Interviewer: What surface does this minibinder cover on DhaS, the HTH-type dhaKLM operon transcriptional activator from Bacillota?

The target sequence is: MDNMKEKIADVLREMLNETKLENITVKALCERAQISRQTFYYHFHDIYDVVEWIFLSEAETILAAFDTFDDWQYVYMLIMKWLENHKTLVLNCYRSVQREYIETFIDRILYRYIFHMVDAEAKDARISESQKAFIARFFTLALTGISLDWIGRGMKDDPNELVGQVYILLEGDFHKAIHNFERQNR

The starting binder is: SKKIKPFRLTKEEVDEMSSLLNDLFSSVRKVRAAGLGDEEAERLIQEAIQKFQRDFSGWFARAKKRQQ

The two are predicted to dock like this:
């Protein structure tokens, strides 16, 4: 069902090692992939549609792979390594109007696991689902912002060190946030 | 505690983690590229995910033990 989409995506990944995203045409991609432009347009509206599909499909795989995993720092490290391993694609998107694809990729994955951790830590705390969501949203936005800043600097910092610093910074903060909201609820 | 134990993986741990992740994505891409029916593709993708989960669990356990 998605075999042509995956073929097209693989060719795009190869071409990004050679040139900027903005310089890749549908014609050039189709020539490399040995497909007609009509075949391309049956599956995608343009090159950026292929990029979005790559981010969405990779995010789906990560979310499925870590469906029950609760250690957000390892998931965050995996996200950072994925971004680093796709540096050319990610930097091309960051420097263009397609930056939102990167932000959505990071945010969607992180929110899932940060919320699961908040929910588990709040098991015996009397806070609402809305309060859990707010706590998870706050920390997700912070980590997403740190990742985007890292990308904007050219991914020069070692992800292992950066994630380690975030871990130190946030030590105990989820528990403290839950406690603060519980006190307000009386 | 007066000192927070930092989250830090060795180079070898990071490389192995990256390899497990790359193997997962490569496997899923191969299944998607194979032109299989939806049920067979989903089954094979779930098998690839389950293999990754087993391998990652082993990696995770070793990494956690070393940090203790």
């Amino acid at each position: 069902m998605d075999n042509m989409k995956e073929k097209i995506a693989d060719v795009l990944r190869e071409m990004l090692n050679e040139t900027k995203l903005e310089n890749i045409t549908v014609k050039a991609l189709c020539e490399r992939a040995q497909i007609s432009r009509q075949t391309f347009y049956y599956h995608f509206h343009d090159i950026y549609d292929v990029v979005e599909w790559i981010f969405l499909s990779e995010a789906e795989t990560i979310l499925a792979a870590f469906d029950t995993f609760d250690d957000w720092q390892y998931v965050y490290m995996l996200i950072m390594k994925w971004l680093e391993n796709h540096k050319t694609l990610v930097l091309n998107c960051y420097r263009s109007v397609q930056r939102e694809y990167i932000e959505t990729f990071i945010d969607r994955i992180l929110y899932r696991y940060i919320f699961h951790m908040v929910d588990a830590e709040a098991k015996d705390a009397r806070i609402s689902e809305s309060q859990k969501a707010f706590i998870a949203r706050f920390f997700t936005l912070a980590l997403t912002g740190i990742s985007l800043d890292w990308i904007g600097r050219g991914m020069k910092d070692d992800p292992n060190e950066l994630v380690g610093q975030v871990y130190i910074l946030l030590e105990g903060d989820f528990h403290k946030a839950i406690h603060n909201f519980e006190r307000q609820n009386r | 505690s007066k000192k927070i134990k930092p989250f830090r993986l060795t180079k070898e741990e990071v490389d192995e983690m990256s390899s497990l992740l790359n193997d997962l994505f490569s496997s899923v891409r191969k299944v998607r590229a194979a032109g299989l029916g939806d049920e067979e593709a989903e089954r094979l993708i779930q098998e690839a995910i389950q293999k990754f989960q087993r391998d990652f669990s082993g990696w995770f356990a070793r990494a956690k033990k070393r940090q203790q």

Designer: It covers a mostly helical face, where the target's F66, Y74, M77 and L78 form a hydrophobic patch with acidic residues around it. The 68-residue binder lays two helices and a loop across that face. All structures and binding outcomes here are computed predictions, not measurements.

Interviewer: Each round compares a binder substitution with the template, the best design so far. Is D38->I worse at binding than the start?

Designer: No, they are predicted to be comparable. In helix 2, the aspartate only grazes the target's M1, and isoleucine finds no lasting contact.

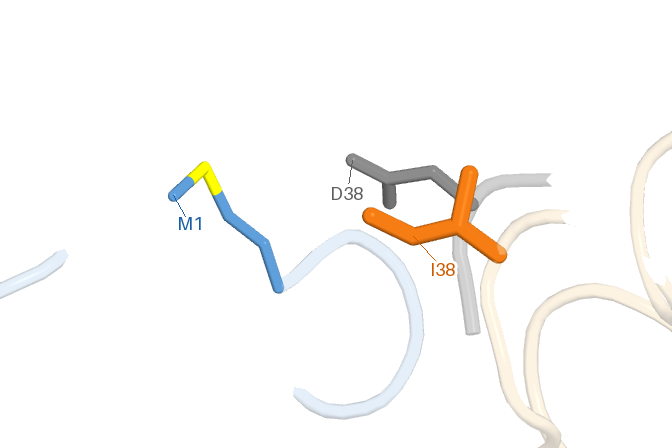
D38->I near target M1, with the old side chain gray, the new one orange and target residues blue. Each close-up shows one of several predicted models, with close polar atoms joined by dashes; the description keeps to bonds found in a majority of the models.

Interviewer: What's the likely effect of K64->Y?

Designer: Likely no real change in predicted binding. This helix 2 lysine rests against the target's Y74. Tyrosine gives that up, and binder F56 leaves target L78, at no apparent cost.

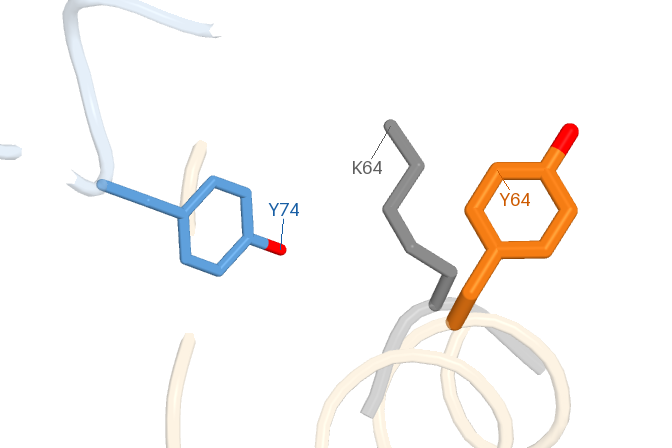
K64->Y beside target Y74.

Interviewer: Does I4->P leave binding unchanged?

Designer: Essentially yes, as modelled. The loop isoleucine lies against the target's I168 and E171. Proline keeps only E171, and binder F56 again leaves target L78, so the I168 contact seems dispensable.

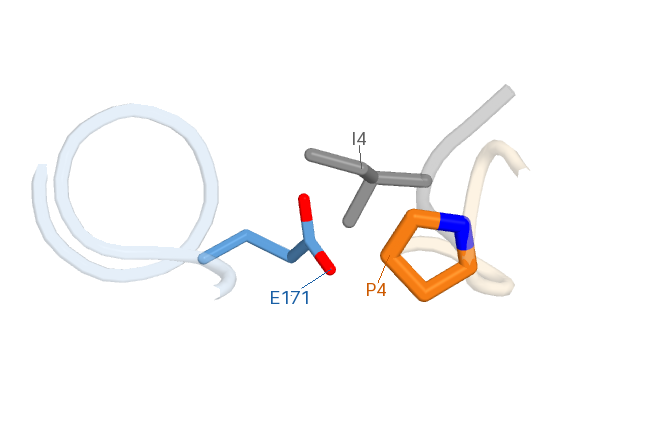
I4->P near target E171, with the old binder overlaid on the new pose.

Interviewer: Does F25->K raise, lower or preserve binding?

Designer: It preserves predicted binding, though the binder shifts position. In helix 1, phenylalanine touches the target's E58, T61, I62 and W82, whereas lysine hydrogen-bonds to the backbone of target N85. Binder S18 and L21 pick up target K81, while binder L24 loses target T61, among other changes that may cancel out.

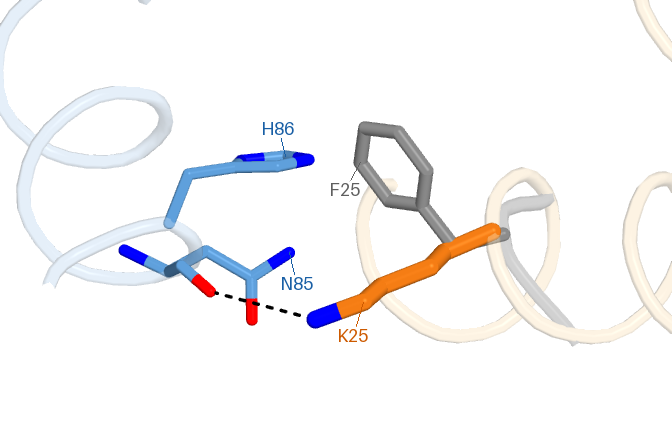
F25->K with target N85 and H86, the old binder superimposed on the new pose.

Interviewer: Is L21->I predicted to strengthen or weaken binding?

Designer: Neither; predicted binding stays about the same. This helix 1 side chain trades the target's W82 for L78, one hydrophobic partner for another, while binder F7 loses target M77.

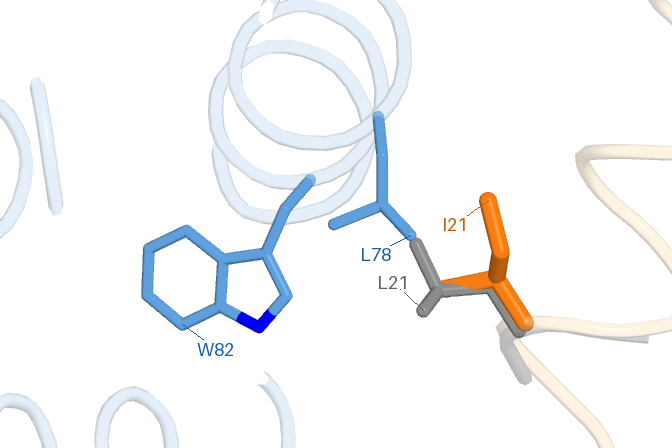
L21->I with target L78 and W82.

Interviewer: Is the smaller L21->V worse than the template?

Designer: No, their computed binding is comparable. Valine also settles on the target's L78 instead of W82, suggesting that several aliphatic shapes serve here.

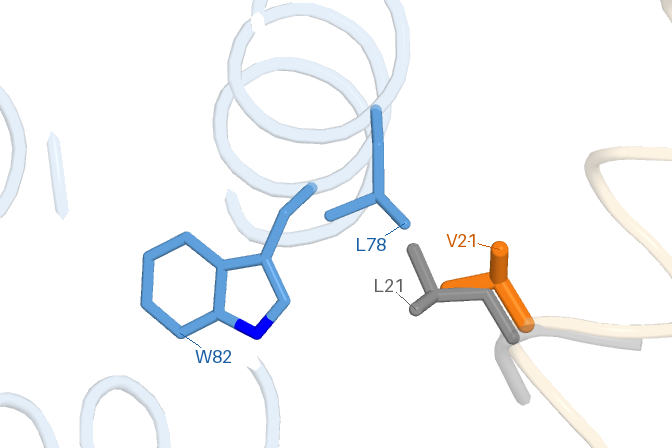
L21->V with target L78 and W82.

Interviewer: What is F60->K likely to do?

Designer: A gain in binding is predicted, and this becomes the template. The helix 2 phenylalanine sits against the target's F69, D71 and Y74. Lysine still touches the last two and forms salt bridges with target D70 and D71, so a positive charge probably suits this acidic loop better than a ring. Binder K64 and R8 also gain salt bridges, to target D71 and D158 respectively, although binder F52 and F56 each lose an aromatic contact.

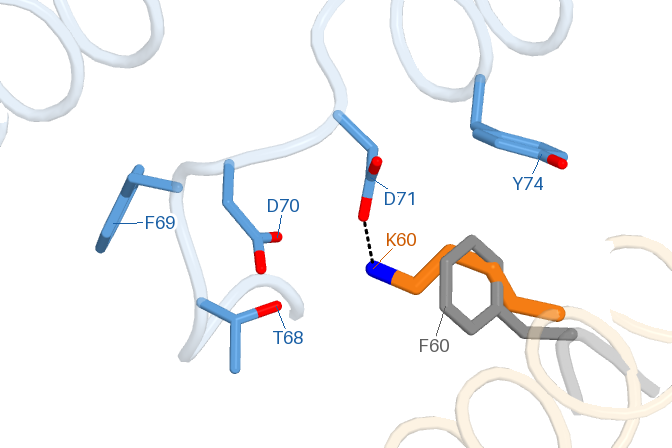
F60->K among target T68, F69, D70, D71 and Y74.

Interviewer: On that template, does R8->K leave binding unchanged?

Designer: Yes, predicted binding holds about level. The loop residue's salt bridge moves from the target's D158 to E161, so either positive side chain finds an acidic partner.

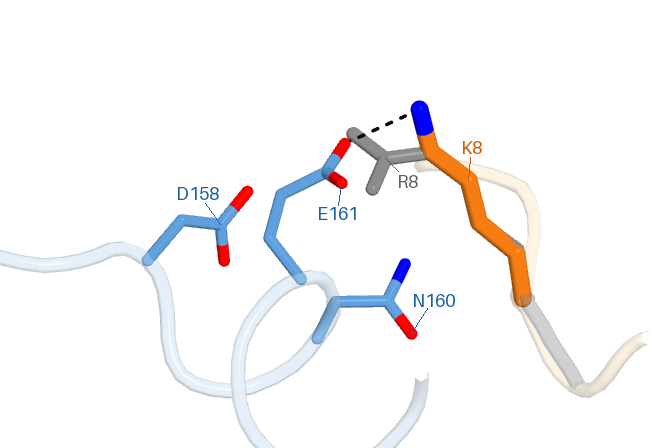
R8->K near target D158, N160 and E161.

Interviewer: Tell me whether F25->L raises, lowers or preserves binding.

Designer: It raises predicted binding and joins F60->K in the template. Leucine keeps the target's E58 and T61 but lets go of I62 and W82. Along helix 1, binder V14 gains target N160, binder M17 exchanges target K81 for Y74, and binder S18 hydrogen-bonds to target N85. The smaller side chain may let the helix seat better, even though binder R8 loses its salt bridge.

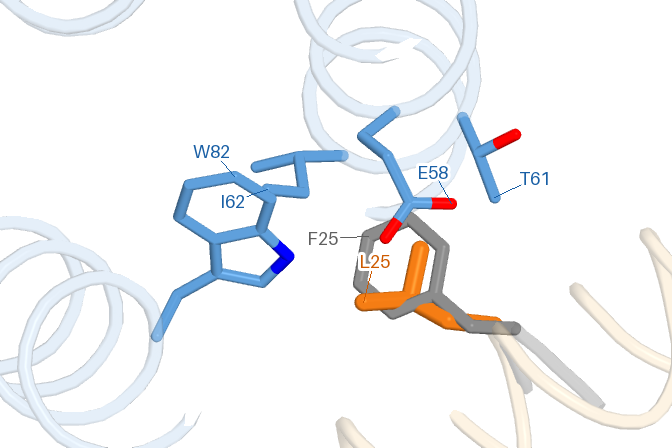
F25->L with target E58, T61, I62 and W82.

Interviewer: Should L25->H strengthen or weaken binding?

Designer: Neither, by the prediction, so leucine stays. Histidine retains the target's E58 and T61, reaches I62, and hydrogen-bonds to both the side chain and backbone of E58. The cost of burying a polar ring may offset those bonds.

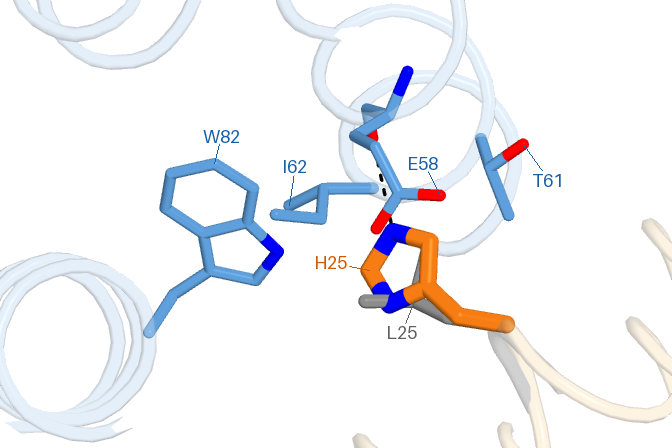
L25->H with target E58, T61, I62 and W82.

Interviewer: Is M17->W worse at binding than the template?

Designer: Yes, it is predicted to be worse, and methionine stays. From helix 1, methionine nestles against the target's Y74, M77 and L78. Tryptophan keeps only L78 and adds F66, while binder S18 loses its packing against target K81. A flexible chain probably fits this patch better than a large, rigid ring.

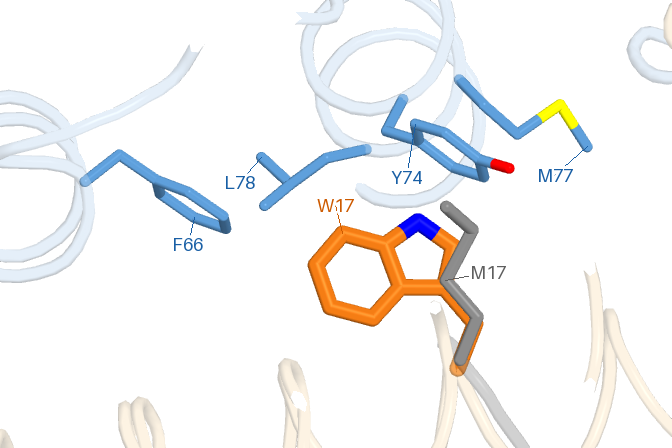
M17->W among target F66, Y74, M77 and L78.

Interviewer: What effect is expected from R32->G?

Designer: Little change in modelled binding. This helix 1 arginine leans on the target's E6 and shares a backbone hydrogen bond with target N3. Glycine merely brushes those residues and D2, suggesting that the arginine contributes little overall.

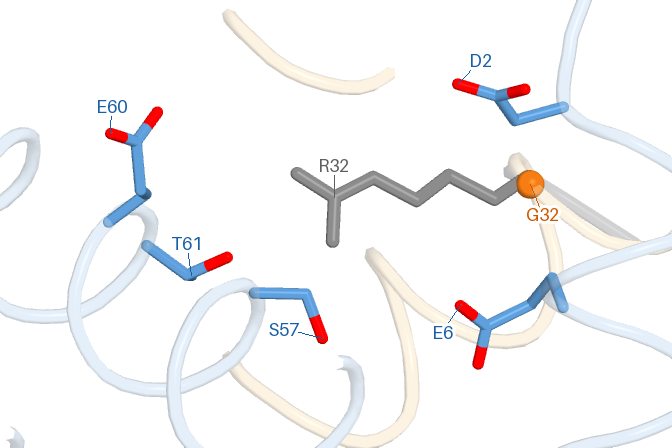
R32->G with target D2, E6, S57, E60 and T61.

Interviewer: Does binding stay the same with L9->Y?

Designer: Yes, roughly, in the prediction. The loop keeps its backbone hydrogen bond to the target's N160, and tyrosine adds packing and a hydrogen bond with target Y74. However, binder M17 loses Y74 and binder K64 loses its salt bridge, which may cancel the benefit.

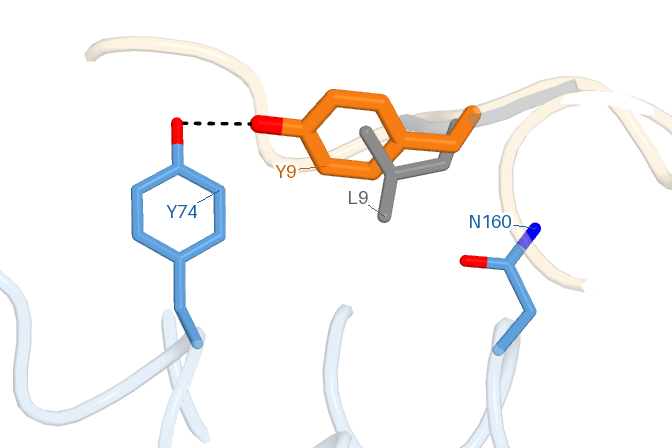
L9->Y with target Y74 and N160.

Interviewer: Would L9->V raise, lower or preserve binding?

Designer: It is expected to preserve it. Valine makes the same backbone hydrogen bond to the target's N160 as leucine and tyrosine, so the main chain seems to matter more than the side chain.

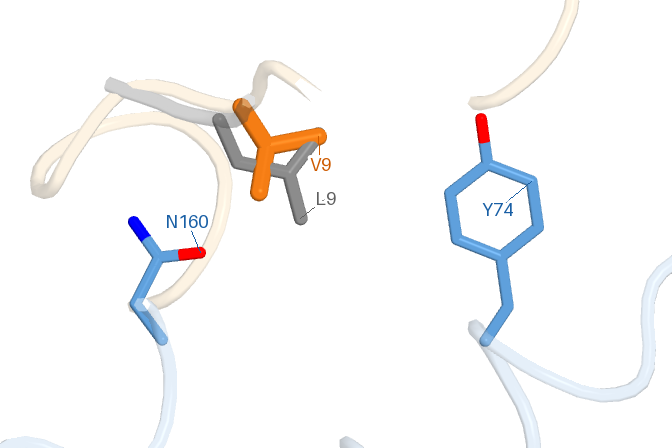
L9->V with target Y74 and N160.

Interviewer: Is A33->I predicted to make binding stronger or weaker?

Designer: Neither; computed binding is similar. Both residues meet the target's E6 from helix 1. Neighbouring binder R32 gains a salt bridge to E6 and a contact with target D2, and the contacts don't explain why no benefit follows.

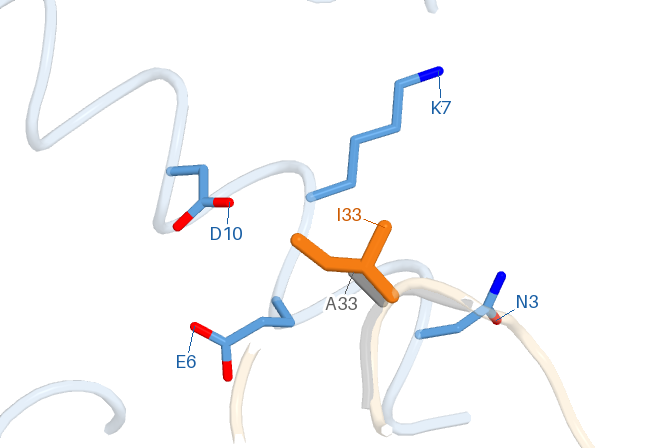
A33->I near target N3, E6, K7 and D10.

Interviewer: Does R29->K bind worse than the template?

Designer: No, the predictions are comparable. In helix 1, both residues touch the target's E6 and sit near the like charge of its R13. Lysine loses arginine's salt bridge to target E58, which therefore seems inessential.

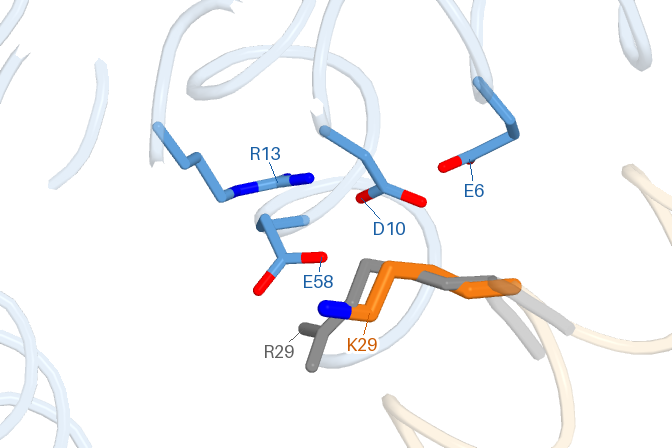
R29->K with target E6, D10, R13 and E58.

Interviewer: Which design comes out best?

Designer: The one carrying F25->L/F60->K, with predicted binding far better than the start and a confidently modelled interface.

Its sequence is: SKKIKPFRLTKEEVDEMSSLLNDLLSSVRKVRAAGLGDEEAERLIQEAIQKFQRDFSGWKARAKKRQQ

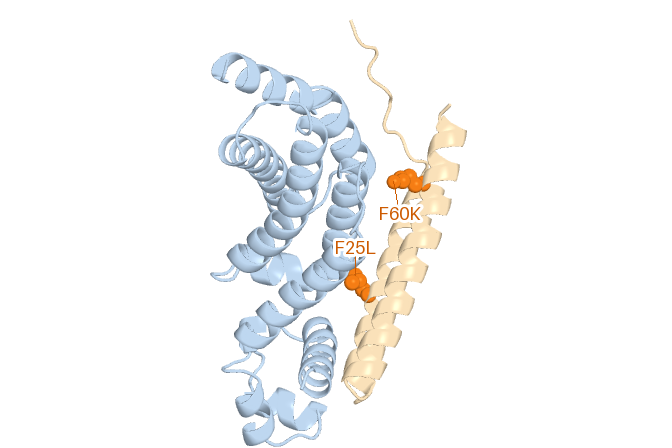
The final complex, with the target pale blue, the binder pale orange and the F25->L/F60->K side chains as orange spheres.

Interviewer: So what does this target want from a binder?

Designer: The predictions favor lysine at binder position 60, facing the target's D70 and D71, and a compact residue at 25, against its E58 and T61. Leucine beats phenylalanine there and histidine matches leucine, while lysine only matches phenylalanine, on the starting template. At 17 they favor flexible methionine on the hydrophobic patch, and at 21 leucine, isoleucine and valine serve alike.

The binder's aromatic F7, F52, F56 and W59 also cover that patch, and its polar S18 and N22 hydrogen-bond to target N85, though no round tests these positions. Binder positions 4, 8, 9, 29, 32, 33, 38 and 64 tolerate the substitutions tried, but the round at 64 comes before its salt bridge appears.

The predictions argue against tryptophan at 17 and phenylalanine at 25 or 60, and against assuming that extra contacts mean tighter binding, since a gain at one position often comes with a loss elsewhere.